Client: The target is a HIT domain-containing protein from Actinomycetes.

Target sequence: MDCPFCLPAVASLIVLENDSCYAIWTEEVPVGSAMVLPRAHRRTVFELTQAEWAATRDLLTELRAMIGRAHRPDGWNVGWNVDPVGGQSVLHAHCHLVPRYREEPLAGRGIRAWLKDPGNRPPQHAPVRTPSWRPAVDGAPVPAGSE

Starting minibinder sequence: MTREESQIRIYQVTLSDIAADPGLAGSLRAEARRILEMIEAGDPHDDIRQAFQQLMEAKQAFLASQ

Computed backbone of the complex, before any changes:
């Protein structure tokens, strides 16, 4: 029970809840950012039940309406980080709801913006995860991908 | 604007909408007005958050019973 997003630890942060999920405000910018989390300790979004998916959508809808009425953002990001490499620092699934404003310095940059930064290019050599089938293939190759 | 100021703004707008909604029970509208008075009085933020959460739960229960 050492998860900061499980009850009872999370109780003092909850602003809204429904049958399967609850919402908390986040400590990060922009103003009005929130998270929706399943009550059950699911490690990632891919472990949510159908009921938890529906409850998540419902709570996100309510939060968006509340934040939208108060702050009138010009856009939104909604998303999940999965696993540490994907940026998930707490292994209790949480969906970010992030209001965006036309006046912010990074307006128009989506959730992949820094991934497109040239400094984020992988090494020039290939990873060693190539499947080990038929190195001397004489048959038809897999179809060439179109660009 | 600080995080707490942003949260108070969200509560104020939501509570004003609830207080003015003739489709909600009078007890819900009255509680929304009471929480607005807590905000105006400068009550501690955690007390306001807790009251707001409880009102939103009661509102959900009311709507589900319709």
């Amino acid at each position: 029970m050492d998860c900061p997003f499980c009850l009872p630890a999370v109780a003092s942060l909850i602003v809204l809840e429904n049958d399967s999920c609850y919402a908390i405000w986040t400590e990060e910018v922009p103003v009005g950012s929130a998270m929706v989390l399943p009550r059950a300790h699911r490690r990632t979004v891919f472990e949510l039940t159908q009921a938890e998916w529906a409850a998540t959508r419902d709570l996100l809808t309510e939060l968006r309406a509340m934040i939208g009425r108060a702050h009138r953002p010009d856009g939104w990001n909604v998303g999940w980080n999965v696993d540490p490499v994907g940026g998930q620092s707490v292994l209790h699934a949480h969906c970010h709801l992030v209001p965006r404003y036309r006046e912010e310095p990074l307006a128009g940059r989506g959730i992949r913006a820094w991934l497109k930064d040239p400094g984020n290019r992988p090494p020039q050599h290939a990873p060693v995860r190539t499947p080990s089938w038929r190195p001397a293939v004489d048959g038809a190759p897999v179809p060439a991908g179109s660009e | 604007m600080t995080r707490e100021e942003s949260q108070i703004r969200i509560y104020q707008v939501t509570l004003s909408d609830i207080a003015a909604d003739p489709g909600l029970a009078g007890s819900l509208r009255a509680e929304a007005r009471r929480i607005l008075e807590m905000i105006e009085a400068g009550d501690p933020h955690d007390d306001i958050r807790q009251a707001f959460q409880q009102l939103m739960e009661a509102k959900q229960a009311f709507l589900a019973s319709q």

All structures and shifts in binding here are computed predictions, with no measurement to confirm them.

What does the binder change p.Gln7Arg do?

Consultant: Gln7, in the binder's first helix, rests against target Trp25. With arginine there, predicted affinity falls sharply. No reliable binding pose emerges, so it is only an inference that a long, charged side chain fits poorly beside that ring. The starting design remains the parent sequence, on which changes are made.

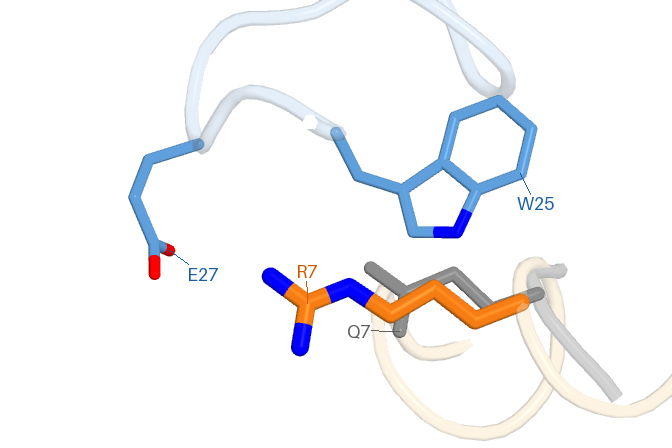
Binder change p.Gln7Arg near target Trp25 and Glu27, with the old side chain gray, the new one orange and target residues blue. In every panel, a dashed line is a polar contact in that particular model; the text goes by what most predictions agree on, which may be fewer bonds.

Client: How about p.Tyr11Glu, one turn along the helix?

Consultant: Tyr11 touches target Val15 and hydrogen-bonds to target Trp25. This variant is far inferior by the score and cannot be placed on the target with confidence. Glutamate probably suffers for bringing a charge, and no ring, to a largely nonpolar patch.

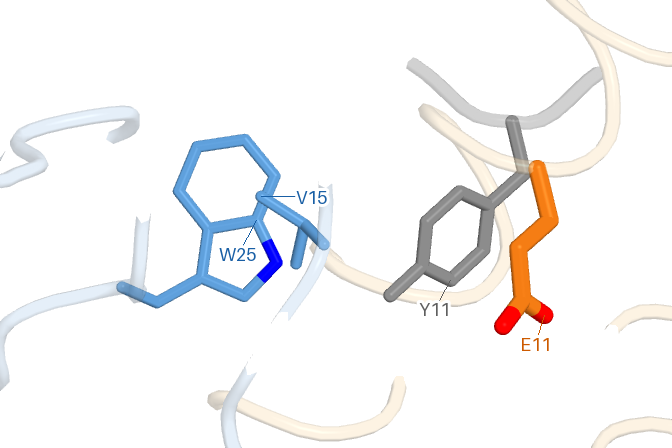
Binder change p.Tyr11Glu beside target Val15 and Trp25.

Client: What happens with p.Arg9Asn?

Consultant: Arg9, also in the first helix, lies against target Ala70 and His71 and hydrogen-bonds to the backbone of that alanine. Predicted affinity falls. The binder adopts a different pose, in which Asn9 just grazes target Pro4. Asparagine may be too short to hold the end of the target helix as arginine does.

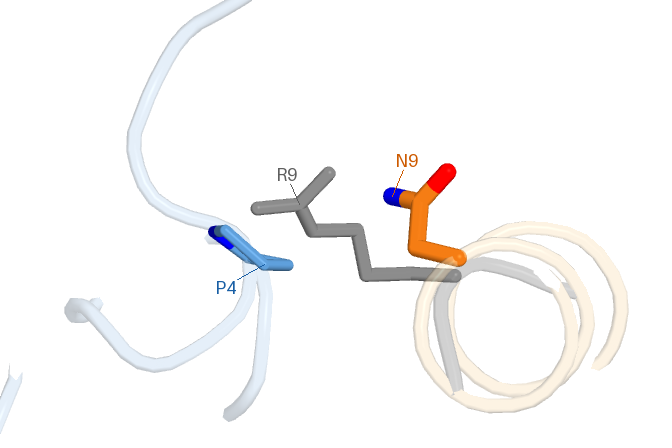
Binder change p.Arg9Asn near target Pro4, with the old binder overlaid on the new pose.

Client: And p.Tyr11Ile together with p.Phe52Pro?

Consultant: Tyr11 meets target Val15 and Trp25, while Phe52, in the binder's third helix, sits on target Val15 and Met66. The pair brings a steep fall in predicted affinity and leaves the pose uncertain. Both aromatic rings are gone, and proline may disrupt the helix, but the effects cannot be separated.

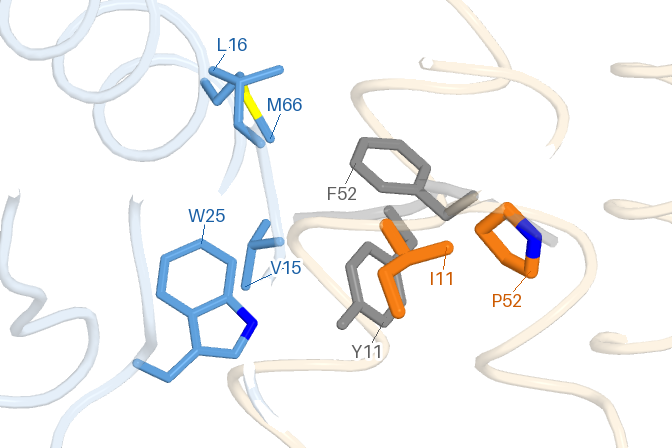
Binder changes p.Tyr11Ile and p.Phe52Pro with target Val15, Leu16, Trp25 and Met66.

Client: What does p.Gln53Arg do?

Consultant: Gln53, in the third helix, lies over target Ile14 and Val15 and hydrogen-bonds to target Glu17. Predicted affinity rises, and this variant becomes the parent sequence. Arg53 keeps the packing and forms a salt bridge with that glutamate. Its long stem seems to suit the nonpolar residues while its positive tip meets the acid.

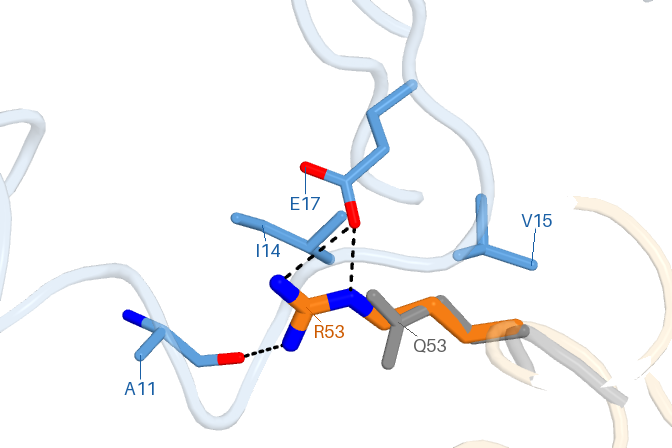
Binder change p.Gln53Arg with target Ala11, Ile14, Val15 and Glu17.

Client: On that background, how does p.Arg9Val fare?

Consultant: Arg9 still holds target Ala70 and His71 in the parent sequence. By the score, valine is greatly inferior. The binder shifts, putting Val9 against target Pro4. A valine side chain cannot donate the hydrogen bond to the target backbone, which may help set the original orientation.

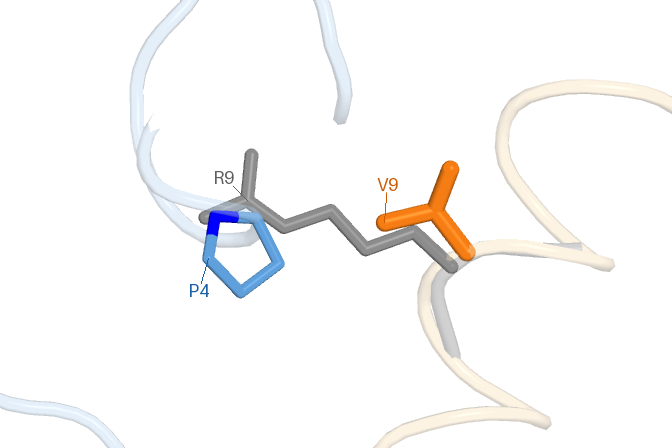
Binder change p.Arg9Val near target Pro4, with the old binder superimposed on the new pose.

Client: What about p.Arg3Ile with p.Ile10Trp?

Consultant: Both lie in the first helix. Arg3 touches target Glu27 and hydrogen-bonds to the backbone of target Thr26 and Glu27. Ile10 nestles among target Trp25, Met66, Ile67, Ala70 and His71. Predicted affinity falls a long way, with no dependable pose. Tryptophan plausibly overfills that pocket, although neither change is tested alone.

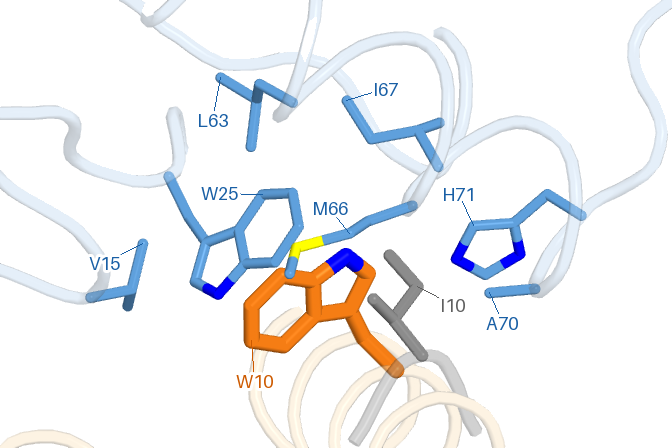
Binder change p.Ile10Trp among target Val15, Trp25, Leu63, Met66, Ile67, Ala70 and His71.

Client: And p.Arg9Trp?

Consultant: This replaces the arginine that reaches target Ala70 and His71. The variant is much inferior by the score, and its placement is unresolved. Since asparagine, valine and tryptophan all lose ground, the site likely favors arginine's combination of reach, flexibility and hydrogen bonding.

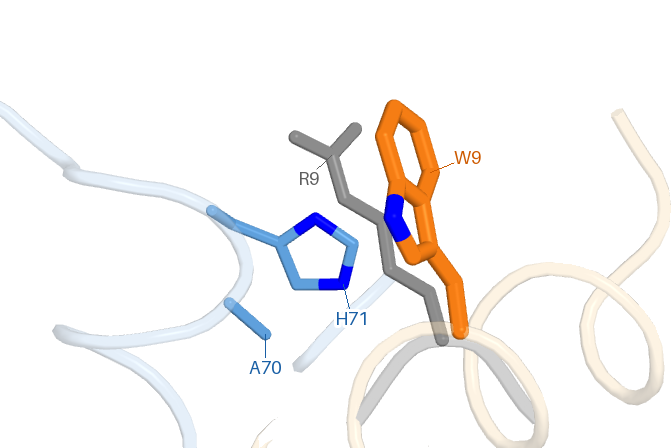
Binder change p.Arg9Trp near target Ala70 and His71, with the variant overlaid on the earlier design's pose.

Client: What comes of p.Phe52Val?

Consultant: Phe52 spans target Val15, on a strand, and target Met66, on a helix. Predicted affinity falls heavily, and no trustworthy arrangement of the complex appears. Valine is nonpolar too, but probably too small to bridge those residues.

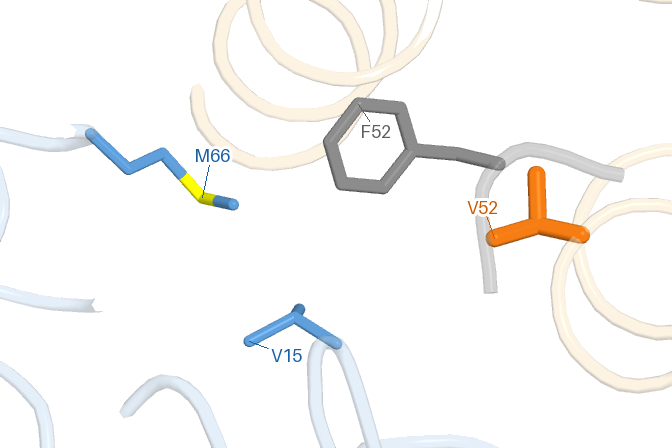
Binder change p.Phe52Val beside target Val15 and Met66.

Client: How do p.Arg49Tyr and p.Arg53Lys do together?

Consultant: Arg49, in the third helix, contacts target Ser12 and Val15 and hydrogen-bonds to that serine's backbone. Arg53 covers target Ile14 and Val15 and pairs with target Glu17. The combination is far inferior by the score and yields no convincing pose. Tyrosine may fit badly, or lysine may miss arginine's geometry despite keeping its charge; either could be responsible.

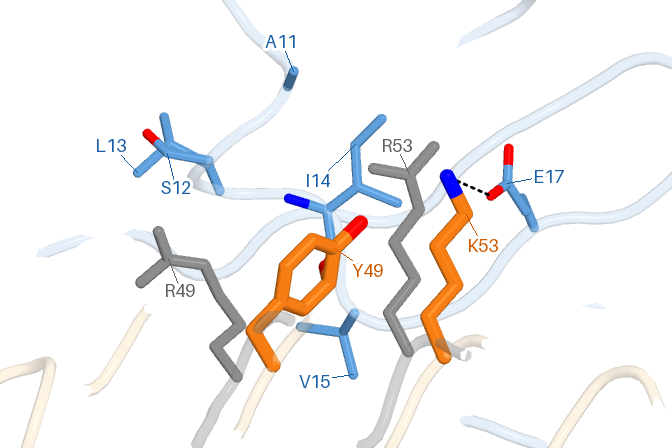
Binder changes p.Arg49Tyr and p.Arg53Lys with target Ala11 through Val15 and Glu17.

Client: What does p.Arg3Asn do?

Consultant: Arg3 lies along a target loop, touching Glu27 and bonding to the backbone of Thr26 and Glu27. Here predicted affinity rises, so Asn3 joins Arg53 in the parent sequence. It contacts target Glu27 and Val31 and hydrogen-bonds to the backbone of target Glu28, while binder Arg49 gains contact with target Ile14. A compact polar side chain may fit this loop more snugly, even though the loop is acidic.

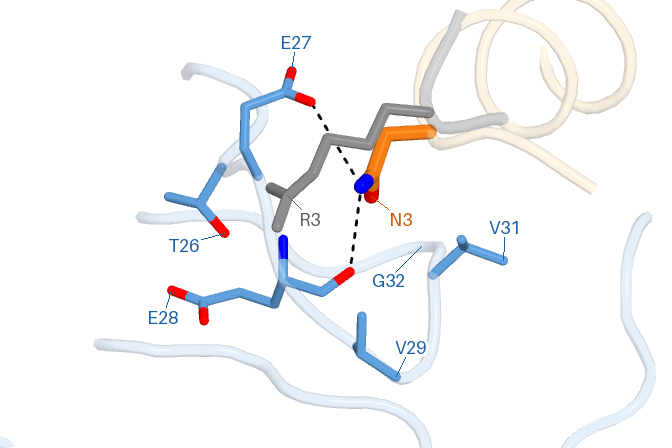
Binder change p.Arg3Asn with target Thr26, Glu27, Glu28, Val29, Val31 and Gly32.

Client: How about p.Arg49Phe?

Consultant: Arg49 now runs along target Leu13, Ile14 and Val15 and bonds to the backbone of target Ser12. Predicted affinity falls. Phe49 retains only target Leu13 and Val15. Binder Arg53 trades its salt bridge for a bond to the backbone of target Ile14, binder Tyr11 leaves target Val15, and binder Asn3 loses its bond to target Glu28. The rigid ring may be unsettling the wider interface.

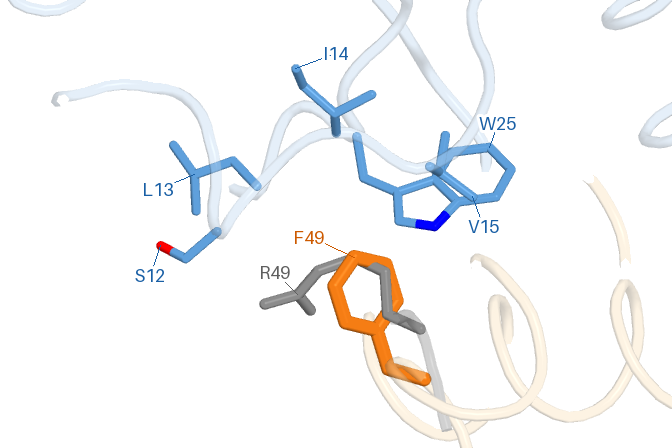
Binder change p.Arg49Phe with target Ser12 through Val15 and Trp25.

Client: And p.Tyr11Gln?

Consultant: Tyr11 leans on target Val15 and Trp25 and hydrogen-bonds to the latter. The result is a large fall in predicted affinity. Gln11 makes no lasting target contact. Binder Ser6 also loses its backbone hydrogen bond to target His71, though binder Asn3 gains a bond to the backbone of target Glu27. A polar group without the ring appears insufficient.

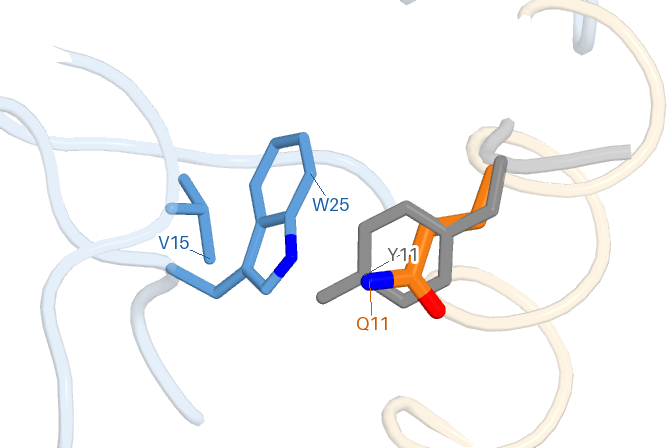
Binder change p.Tyr11Gln beside target Val15 and Trp25.

Client: What happens with p.Arg49Met?

Consultant: Arg49 contacts the target stretch from Ser12 to Val15. Predicted affinity is essentially unchanged, and the parent sequence keeps arginine. Met49 touches target Leu13 and Val15 without bonding to target Ser12, and the bond from binder Asn3 to target Glu28 disappears, so neither bond looks essential. Phenylalanine touches the same residues yet does worse, suggesting that a flexible chain matters here more than charge.

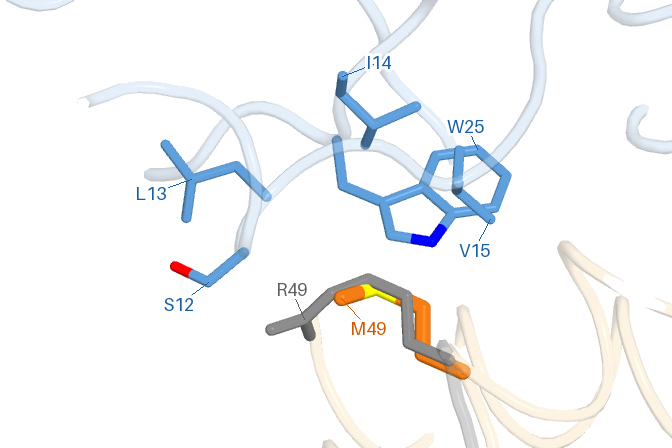
Binder change p.Arg49Met with target Ser12 through Val15 and Trp25.

Client: How does p.Gln7Met compare?

Consultant: Gln7 sits against target Trp25. The variant is about level by the score and is not carried forward. Met7 keeps that contact. Binder Arg49 shifts its packing from target Ile14 to Ser12 and bonds to the isoleucine's backbone, while binder Asn3 loses its bond to target Glu28. The site seems to accept uncharged, flexible side chains of similar size, unlike arginine.

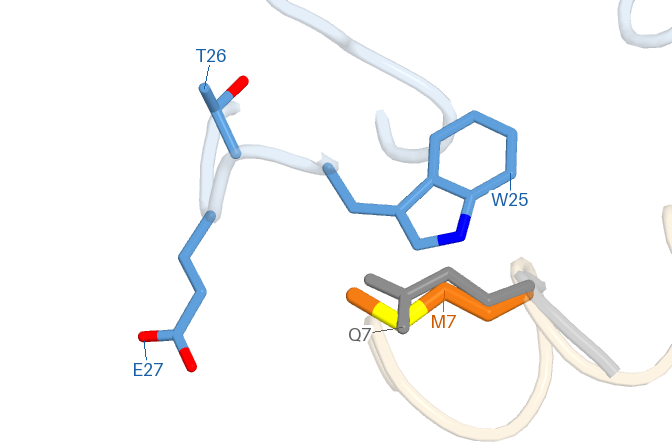
Binder change p.Gln7Met near target Trp25, Thr26 and Glu27.

Client: What about p.Phe52Tyr?

Consultant: Phe52 presses on target Val15 and Met66, and the change adds a hydroxyl. Predicted affinity falls sharply. Tyr52 touches the same residues, and binder Asn3 loses its bond to target Glu28, as it also does in neutral variants. The contacts therefore do not explain the drop; burying a polar group in a nonpolar site is one possible cause.

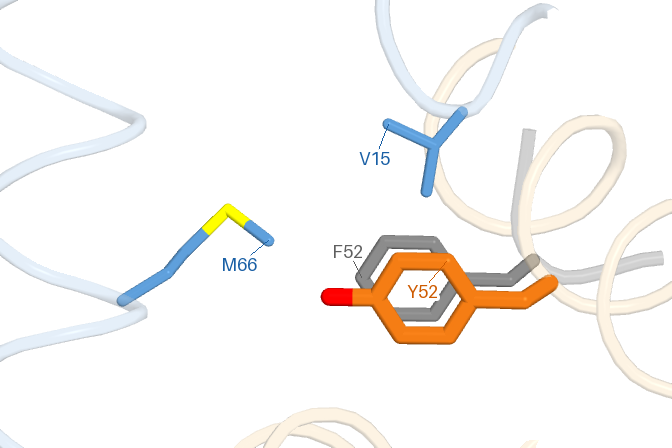
Binder change p.Phe52Tyr beside target Val15 and Met66.

Client: And p.Glu57Leu combined with p.Gln60Thr?

Consultant: Both are in the third helix. Glu57 sits near the like charge of target Glu17, while Gln60 hydrogen-bonds to that residue's backbone and to target Glu62. This variant is superior by the score, and both changes enter the parent sequence. Leu57 rests against target Glu17, whereas Thr60 has no persistent target contact. Relief of charge repulsion may outweigh the lost bonds, but neither change can be credited alone.

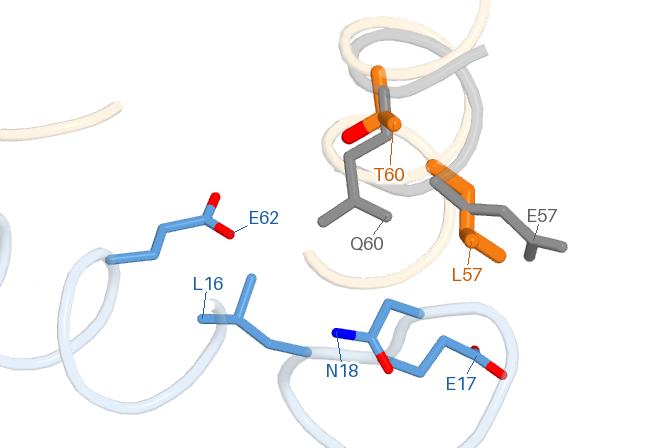
Binder changes p.Glu57Leu and p.Gln60Thr with target Leu16, Glu17, Asn18 and Glu62.

Client: What does p.Tyr11Thr do?

Consultant: Tyr11 still covers target Val15 and Trp25 and bonds to the tryptophan. With threonine, predicted affinity falls. Thr11 finds no stable partner, binder Ser6 loses its backbone bond to target His71, and binder Arg53 comes off target Val15. Like the other replacements here, threonine probably lacks the broad surface that tyrosine supplies.

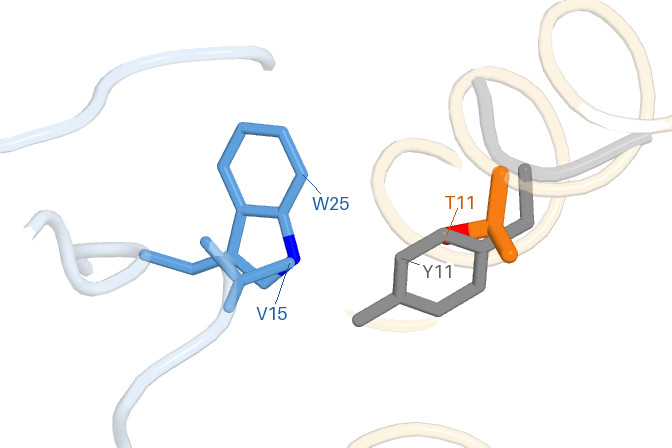
Binder change p.Tyr11Thr beside target Val15 and Trp25.

Client: Which variant ranks highest overall?

Consultant: The one carrying p.Arg3Asn, p.Gln53Arg, p.Glu57Leu and p.Gln60Thr. It is far superior to the starting design by the score, and its interface is modelled with confidence.

Its sequence is: MTNEESQIRIYQVTLSDIAADPGLAGSLRAEARRILEMIEAGDPHDDIRQAFRQLMLAKTAFLASQ

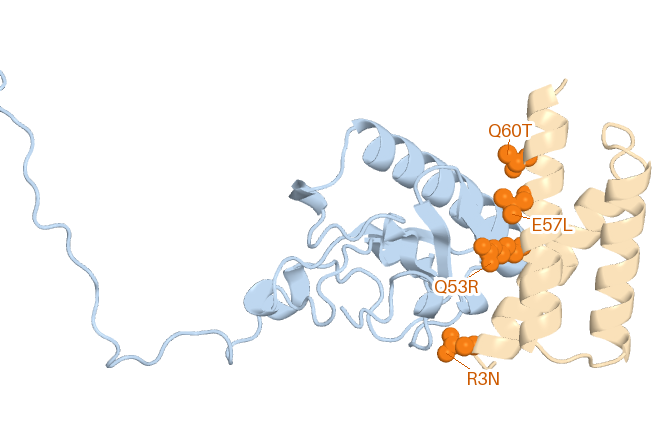
The whole final complex, with the target pale blue, the binder pale orange and side chains that differ from the start as orange spheres.

Client: So what does this target want from a binder?

Consultant: The predictions favor a closely fitted nonpolar core, with binder Ile10, Tyr11 and Phe52 covering target Val15, Trp25 and Met66. Position 11 prefers tyrosine's ring and hydrogen bond, while position 52 prefers a ring without a hydroxyl.

Around that core, they favor binder Arg9 at target Ala70 and His71, a compact polar Asn3 at the target's acidic loop, and a positive Arg53 facing target Glu17. Binder Leu57 and Thr60 are favored as a pair, possibly because they remove a negative charge near that glutamate. Binder position 7 accepts glutamine or methionine, and position 49 a flexible arginine or methionine. Binder Ser6, Val13, Asp17 and Met56 also contact the target, but no variant tests them.

On the binder, the predictions argue against arginine at position 7, replacing Arg9 or Tyr11, an aromatic ring at 49, and a smaller or more polar residue at 52. Extra bulk at position 10 is also suspect, though that evidence comes only from a paired change.